Scientist: The target is a DUF1330 domain-containing protein from the Terrabacteria group, with this sequence: MTIYALNLFDIADRDEYLAYSKRSPAEVGKHGGRVVALGQFNDSITGDIEPRKVLILVEWDSREAFDSYRDDPELADLHAHRENGSSSYIWHLFDRLDDLRPLLKIQ

The starting binder is this nanobody: EVQLVESGGGLVKPGGSLRLSCAASGPPLSRFLMAWFRQAPGKEREFVSAINRGGSTNYADSVKGRFTISRDNAKNSLYLQMNSLRAEDTAVYYCAASHVDVLSDWEFFYNYWGQGTLVTVSS

Folding the sequences together gives this model.
Amino acid sequence: MTIYALNLFDIADRDEYLAYSKRSPAEVGKHGGRVVALGQFNDSITGDIEPRKVLILVEWDSREAFDSYRDDPELADLHAHRENGSSSYIWHLFDRLDDLRPLLKIQ
Amino acid sequence: EVQLVESGGGLVKPGGSLRLSCAASGPPLSRFLMAWFRQAPGKEREFVSAINRGGSTNYADSVKGRFTISRDNAKNSLYLQMNSLRAEDTAVYYCAASHVDVLSDWEFFYNYWGQGTLVTVSS
């Protein structure tokens, strides 16, 4: 089942995150993912979490595809660049829906 | 892994038209953001146009109104229609594909590249 991975974080080390970002699109693609949105923090309208400055939304072919990317030992150096380059990292997974009916079915 | 082959380059007079094609093999083009880049002799490679999976498009200012990007998923092909050609359009044109489905002119987002096709605009 197709999933979204929400990434909200701050850039802590620009050179480390640049090193990550130059390689990660290809490695994400090899494991069955694709970046579908990029954002820079604008403003907080409402909410109870501390804002992060970067939004990246990745669509993965499956949970297994995401896990294979995260856990690939051949990518240990790449994941180190992500970890060293970022802080306050939120990484949440969501099932992709075609519409809201599964969530509203009692209505 | 997608493989990309451009064709349709050649010599054309100023004011003329040319249509470039990019044929893909491997995964279907419908999975990718597709783009055209170009590189003139002695210059850096520059963005020309992109089309995402949903069909939204973006163009460099220098080509807006003259060039049209399109794709035909049934033929697994990407196209660039180039009209009102100028001498400064002379370049090697590259087809590119990305796993990043956000319209972007940043070449590091493009993961697969063709070998290029030469377009010469000359009297």
């Amino acid at each position: 089942m197709t999933i979204y991975a929400l990434n909200l974080f701050d850039i802590a080390d620009r050179d480390e995150y640049l090193a990550y970002s130059k390689r990660s699109p290809a490695e994400v693609g090899k494991h069955g993912g694709r970046v579908v949105a990029l954002g820079q923090f604008n403003d907080s309208i409402t909410g109870d979490i501390e804002p992060r400055k970067v939004l990246i939304l990745v669509e993965w072919d499956s949970r297994e595809a995401f896990d294979s990317y995260r856990d690939d030992p051949e990518l240990a150096d790449l994941h180190a660049h992500r970890e060293n380059g970022s802080s306050s990292y939120i990484w949440h997974l969501f099932d992709r829906l075609d519409d809201l009916r599964p969530l509203l079915k009692i209505q | 892994e997608v493989q990309l082959v451009e064709s349709g380059g050649g010599l054309v007079k100023p004011g003329g038209s040319l249509r470039l094609s990019c044929a893909a093999s491997g995964p279907p083009l419908s999975r990718f953001l597709m783009a055209w880049f170009r590189q003139a002799p002695g210059k850096e490679r520059e963005f020309v146009s992109a089309i995402n999976r949903g069909g939204s498009t973006n163009y460099a200012d220098s080509v807006k109104g003259r060039f049209t990007i399109s794709r035909d998923n049934a033929k697994n092909s990407l196209y660039l229609q180039m009209n009102s050609l100028r001498a400064e359009d002379t370049a090697v044109y590259y087809c590119a594909a990305s796993h990043v489905d956000v319209l972007s002119d940043w070449e590091f987002f493009y993961n697969y590249w063709g070998q290029g096709t030469l377009v010469t605009v000359s009297s």

How does it sit on the target?

Colleague: Mostly through CDR3. The structures and outcomes here are all computed, so each verdict on binding is a prediction, not a measurement. Numbering runs sequentially along each chain, without an antibody scheme.

The binder's His99 and Asp101 form backbone hydrogen bonds with Val35 in a target strand, and its Val102 rests against nearby Ala37 and Leu38. Binder residues Val100 and Phe109 bridge that strand and a target helix, which His99, Trp106, Phe108 and Asn111 also touch. In CDR2, Arg53 lies near the target's like-charged Arg34.

Scientist: With that as the working design, what does the binder mutation p.Phe108Tyr do?

Colleague: It is computed to be about neutral. Either ring lies against the target's Lys22, and the added hydroxyl gains no hydrogen bond. Elsewhere, binder His99 loses its backbone bond to target Val35. The working design is unchanged.

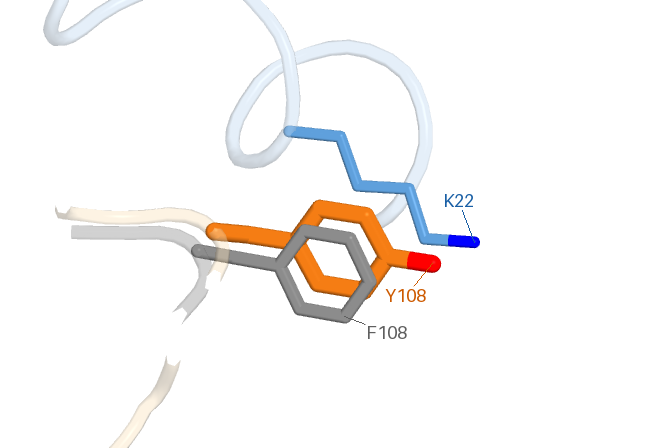
The p.Phe108Tyr site beside target Lys22, with the old side chain gray, the new one orange and the target's residues blue. Each close-up shows one of several predicted models, with close polar atoms joined by dashes; the description keeps to bonds found in a majority of the models.

Scientist: How about p.Val102Phe?

Colleague: It is predicted to destabilize the complex greatly. Valine fits against the target's Ala37 and Leu38, whereas the mutant cannot be placed reliably. There is probably too little room for a ring beside the strand.

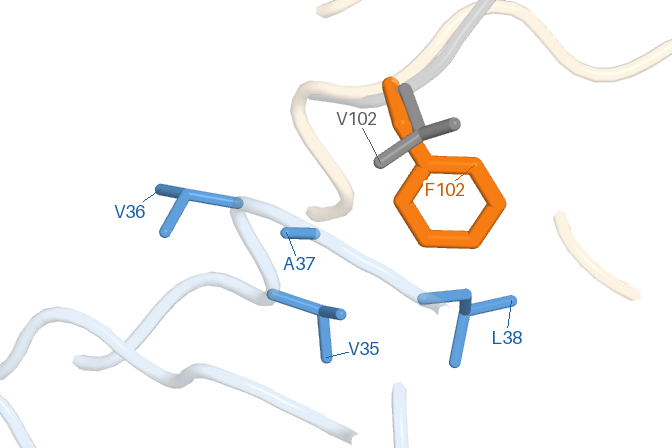
The p.Val102Phe site with target Val35, Val36, Ala37 and Leu38.

Scientist: What happens with p.Trp106Gln?

Colleague: That is expected to reduce affinity sharply. Tryptophan covers Leu18 on the target helix, and with glutamine no dependable binding arrangement emerges. A smaller, polar side chain is presumably a poor cover for leucine.

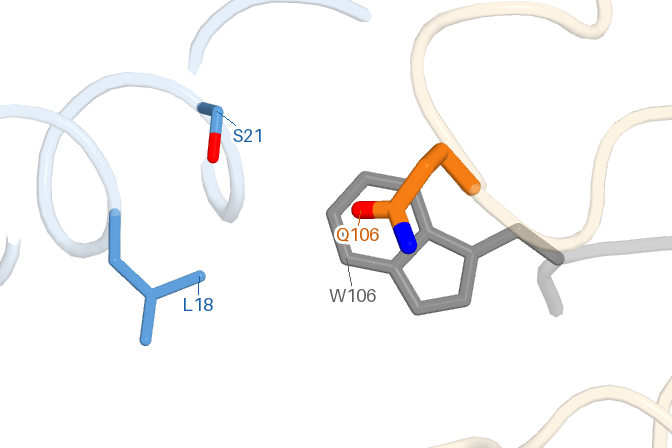
The p.Trp106Gln site with target Leu18 and Ser21.

Scientist: And p.Asp101Pro?

Colleague: It is computed to be highly unfavorable. Asp101 bonds through its backbone to target Val35, and the mutant's placement is uncertain. Proline lacks an amide hydrogen and restricts the backbone, either of which could spoil that pairing.

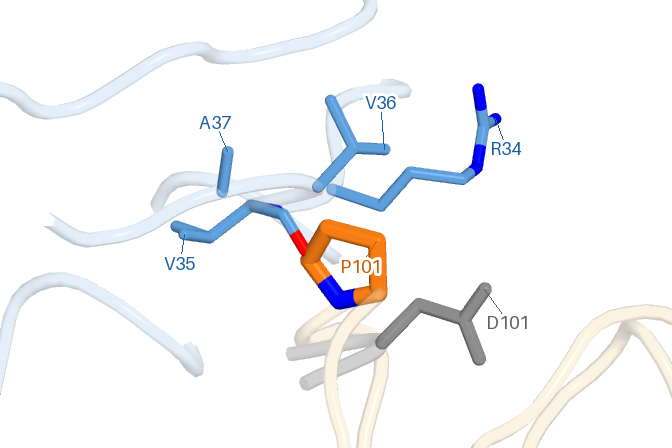
The p.Asp101Pro mutant laid onto the earlier design's pose, with target Arg34, Val35, Val36 and Ala37.

Scientist: What does p.Val102Thr give?

Colleague: A mutant that is far inferior by the score. Valine's contacts with target Ala37 and Leu38 give way to an unresolved interface. Threonine is about the same size but swaps a methyl for a hydroxyl, which suggests this spot needs nonpolar character as well as a compact shape.

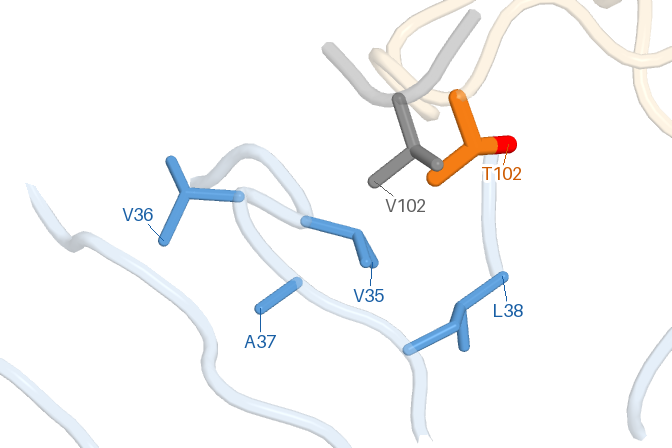
The p.Val102Thr site with target Val35, Val36, Ala37 and Leu38.

Scientist: How does p.Phe108Glu fare?

Colleague: It is predicted to destabilize the complex. Glutamate could in principle pair with the target's Lys22, but the model settles on no trustworthy arrangement. A ring lying along the lysine's hydrocarbon stem seems more useful than an opposite charge.

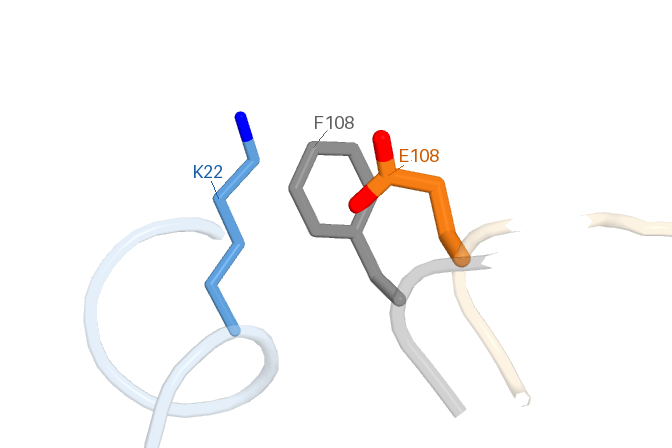
The p.Phe108Glu site with target Lys22.

Scientist: What about p.Phe109Ser?

Colleague: It is expected to reduce affinity greatly. Phenylalanine spans the target's Pro25 in the helix and Leu38 in the strand, while the serine mutant has no clear docking position. Serine is likely too short and polar to fill that space.

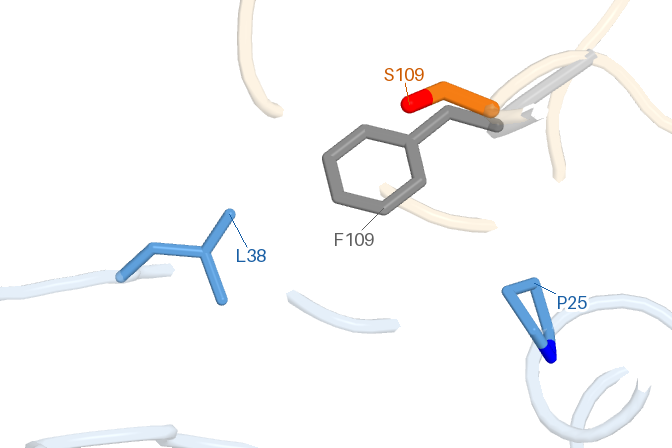
The p.Phe109Ser mutant laid onto the earlier design's pose, with target Pro25 and Leu38.

Scientist: And p.Asn111Asp?

Colleague: That is computed to be strongly unfavorable. Asparagine sits against the target's Pro25 and Ala26, and with aspartate the binder's position becomes doubtful. The shape hardly changes, so the likely cost is a charge against a nonpolar patch.

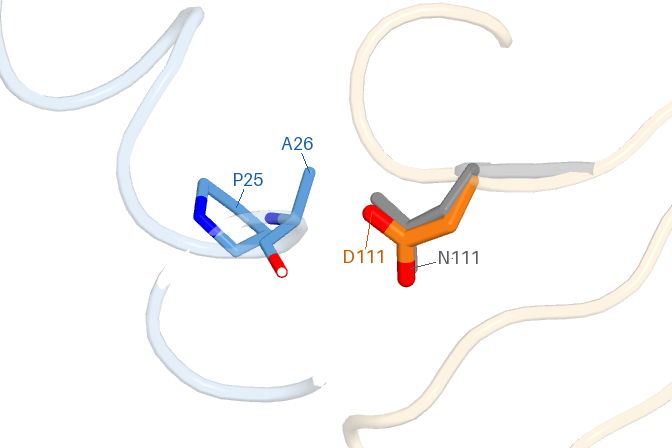
The p.Asn111Asp mutant laid onto the earlier design's pose, with target Pro25 and Ala26.

Scientist: What about p.Asn111Val?

Colleague: It is predicted to stabilize the complex. Valine touches the same target residues, Pro25 and Ala26, and its methyl groups probably suit them better than a polar amide does. The working design now carries Val111.

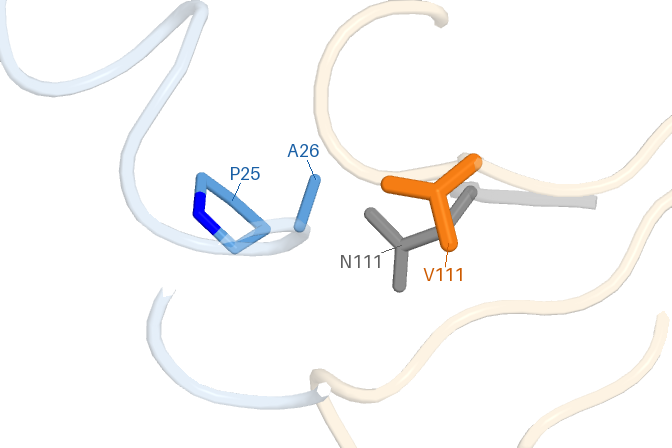
The p.Asn111Val site with target Pro25 and Ala26.

Scientist: How does p.Val102Phe fare on this background?

Colleague: By the score, it is far inferior to the working design. Once again, replacing the valine that meets target Ala37 and Leu38 leaves no credible placement. Val111 does not appear to make a ring any more acceptable here.

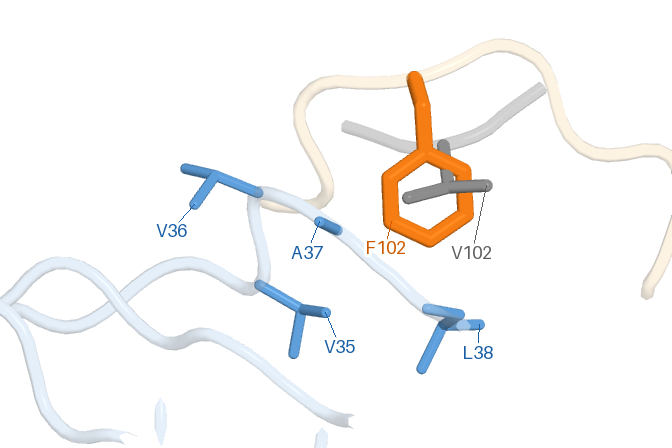
The p.Val102Phe site on the Val111 background, with target Val35, Val36, Ala37 and Leu38.

Scientist: And p.Phe108Tyr on this background?

Colleague: Here it is expected to enhance affinity. The tyrosine keeps the contact with target Lys22 and adds a hydrogen bond to it, although binder Phe109 loses touch with target Pro25. The new bond may explain the gain, and a mutation that is neutral in one setting can evidently help in another. Tyr108 joins Val111 in the working design.

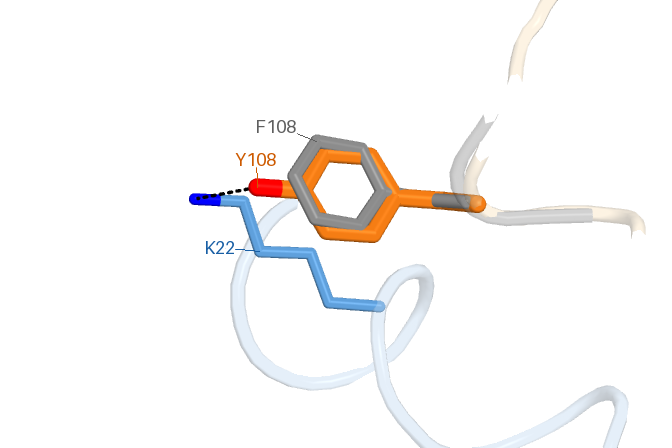
The p.Phe108Tyr site on the Val111 background, with target Lys22.

Scientist: What does p.Val111Phe do?

Colleague: It is predicted to destabilize the complex severely. Valine nestles against target Pro25 and Ala26, but the phenylalanine mutant finds no convincing fit. Being nonpolar is apparently not enough when the side chain is this large.

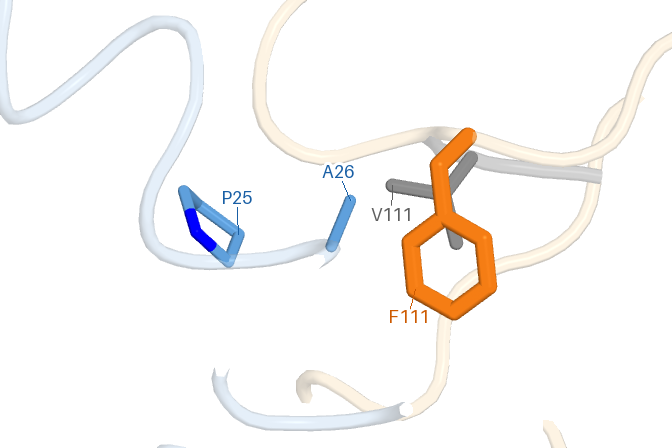
The p.Val111Phe site with target Pro25 and Ala26.

Scientist: How about p.Val100Trp?

Colleague: That is computed to be very unfavorable. Valine lies between the target's Pro25 and Val35, and with tryptophan the complex cannot be modelled with confidence. Its bulk may push the loop away from the strand to which both neighboring binder residues bond.

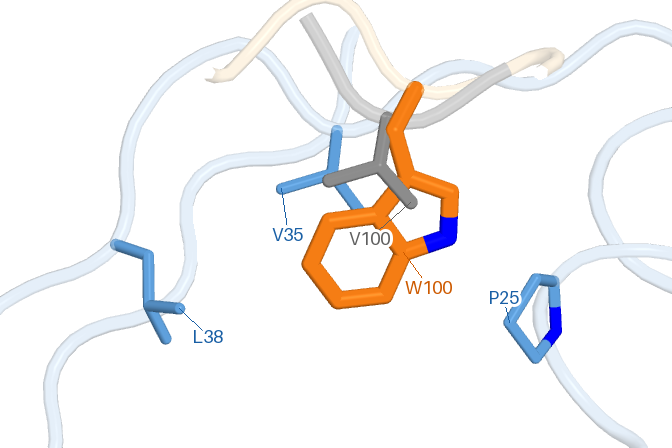
The p.Val100Trp site with target Pro25, Val35 and Leu38.

Scientist: And p.Trp106Tyr?

Colleague: It is inferior by the score. In the working design, tryptophan contacts the target's Leu18 and Ser21, which tyrosine only grazes. Binder Tyr108 also loses its hydrogen bond to target Lys22. Together with the glutamine result, this suggests that the broad double ring matters.

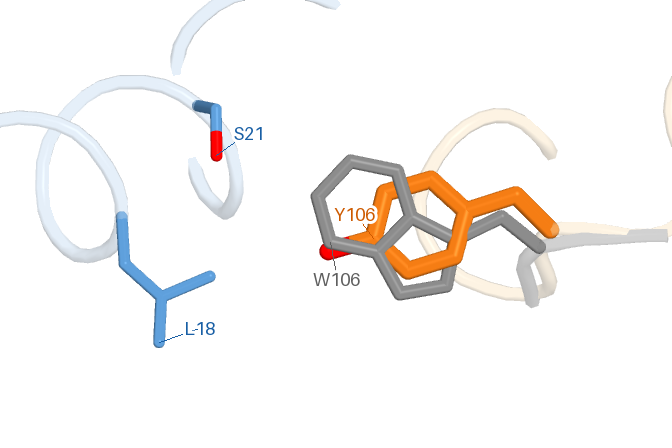
The p.Trp106Tyr site with target Leu18 and Ser21.

Scientist: What happens with p.Phe109Tyr?

Colleague: It is computed to be favorable. Phenylalanine at this stage touches only Leu38 on the target, while tyrosine reaches Pro25 too. Restoring that bridge between helix and strand may outweigh the accompanying loss of binder Tyr108's hydrogen bond to target Lys22. The working design takes Tyr109 alongside Tyr108 and Val111.

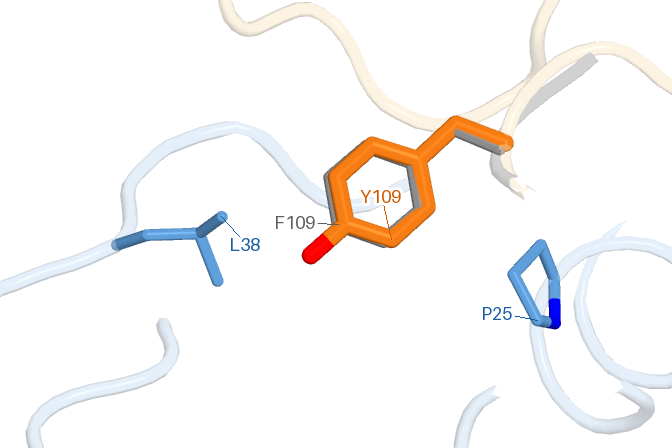
The p.Phe109Tyr site with target Pro25 and Leu38.

Scientist: What about p.Arg53His, in CDR2?

Colleague: It is expected to reduce affinity. Despite their like charges, the working design's arginine lies against target Arg34, and it forms a salt bridge with target Glu59. Histidine loses that bridge and merely brushes Arg34. A new salt bridge from binder Asp101 to Arg34 apparently fails to compensate.

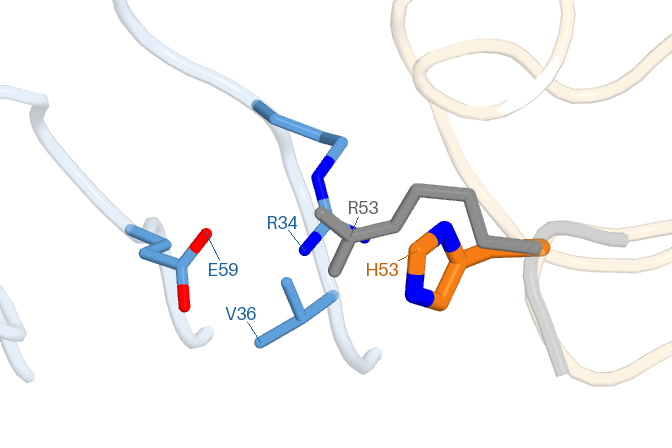
The p.Arg53His site with target Arg34, Val36 and Glu59.

Scientist: How does p.Val111Leu fare?

Colleague: The mutant is far inferior by the score. Leucine keeps the contact with target Ala26 but loses Pro25, and binder His99 loses its backbone bond to target Val35. The longer side chain may shift the loop, consistent with a site suited to something compact.

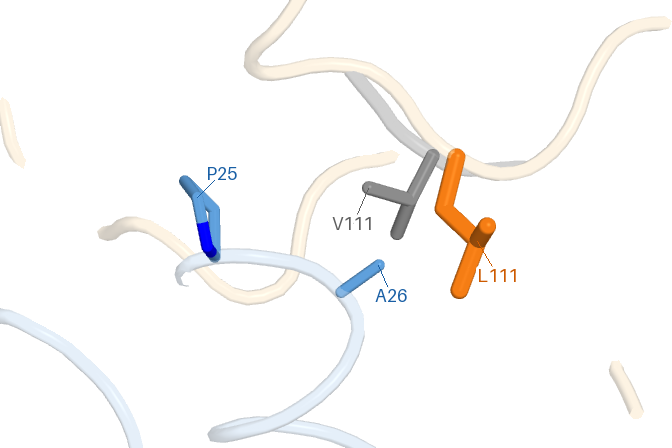
The p.Val111Leu site with target Pro25 and Ala26.

Scientist: And p.His99Ser?

Colleague: It is predicted to destabilize the complex. Serine keeps the backbone bond to target Val35 but trades histidine's contact with target Gly29 for a hydrogen bond to the backbone of target Pro25. Binder Arg31 also gains a salt bridge with target Asp61. These gains do not explain the decline; perhaps the ring's fit over Gly29 is worth more. His99 stays.

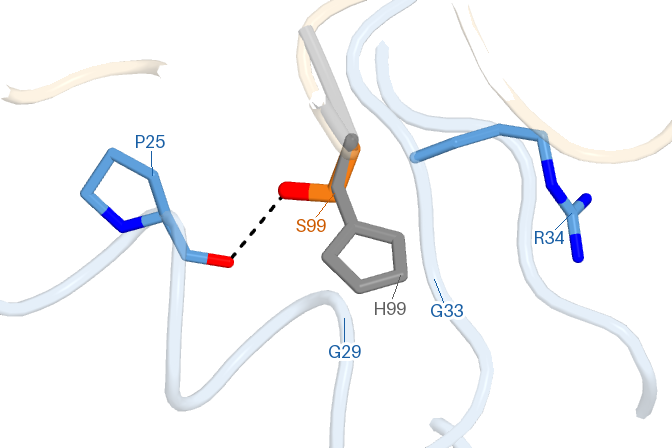
The p.His99Ser site with target Pro25, Gly29, Gly33 and Arg34.

Scientist: Which design ranks highest overall?

Colleague: The one carrying p.Phe108Tyr/p.Phe109Tyr/p.Asn111Val. It is far superior to the start by the score, and its interface is predicted with confidence. Its sequence is: EVQLVESGGGLVKPGGSLRLSCAASGPPLSRFLMAWFRQAPGKEREFVSAINRGGSTNYADSVKGRFTISRDNAKNSLYLQMNSLRAEDTAVYYCAASHVDVLSDWEYYYVYWGQGTLVTVSS

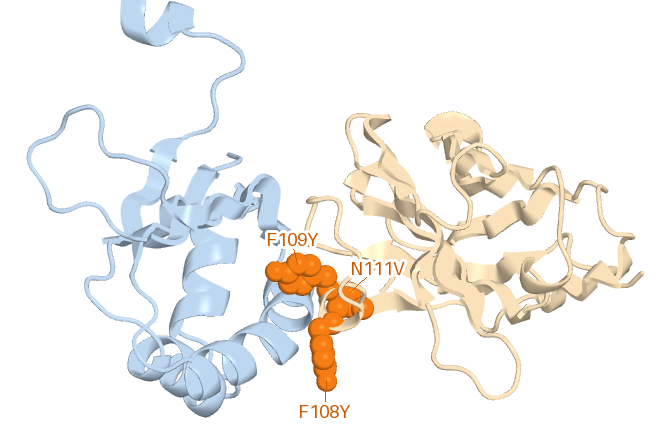
The whole final complex, with the target pale blue, the binder pale orange and the side chains that differ from the start as orange spheres.

Scientist: So what does this target want from a binder?

Colleague: The predictions favor a CDR3 that pairs its backbone with target Val35, through binder positions 99 and 101, and covers the adjoining helix and strand with closely fitted side chains. They prefer compact, nonpolar valines at binder positions 100, 102 and 111. Rings do best elsewhere: histidine at 99 over the target's Gly29, tryptophan at 106 over its Leu18 and Ser21, tyrosine at 108 along its Lys22, and tyrosine at 109 across its Pro25 and Leu38. In CDR2, they favor an arginine at 53 that reaches target Glu59.

On the binder, they argue against extra bulk at the valine sites, a hydroxyl at 102, negative charge at 108 or 111, proline at 101, and smaller side chains at 53, 99, 106 or 109.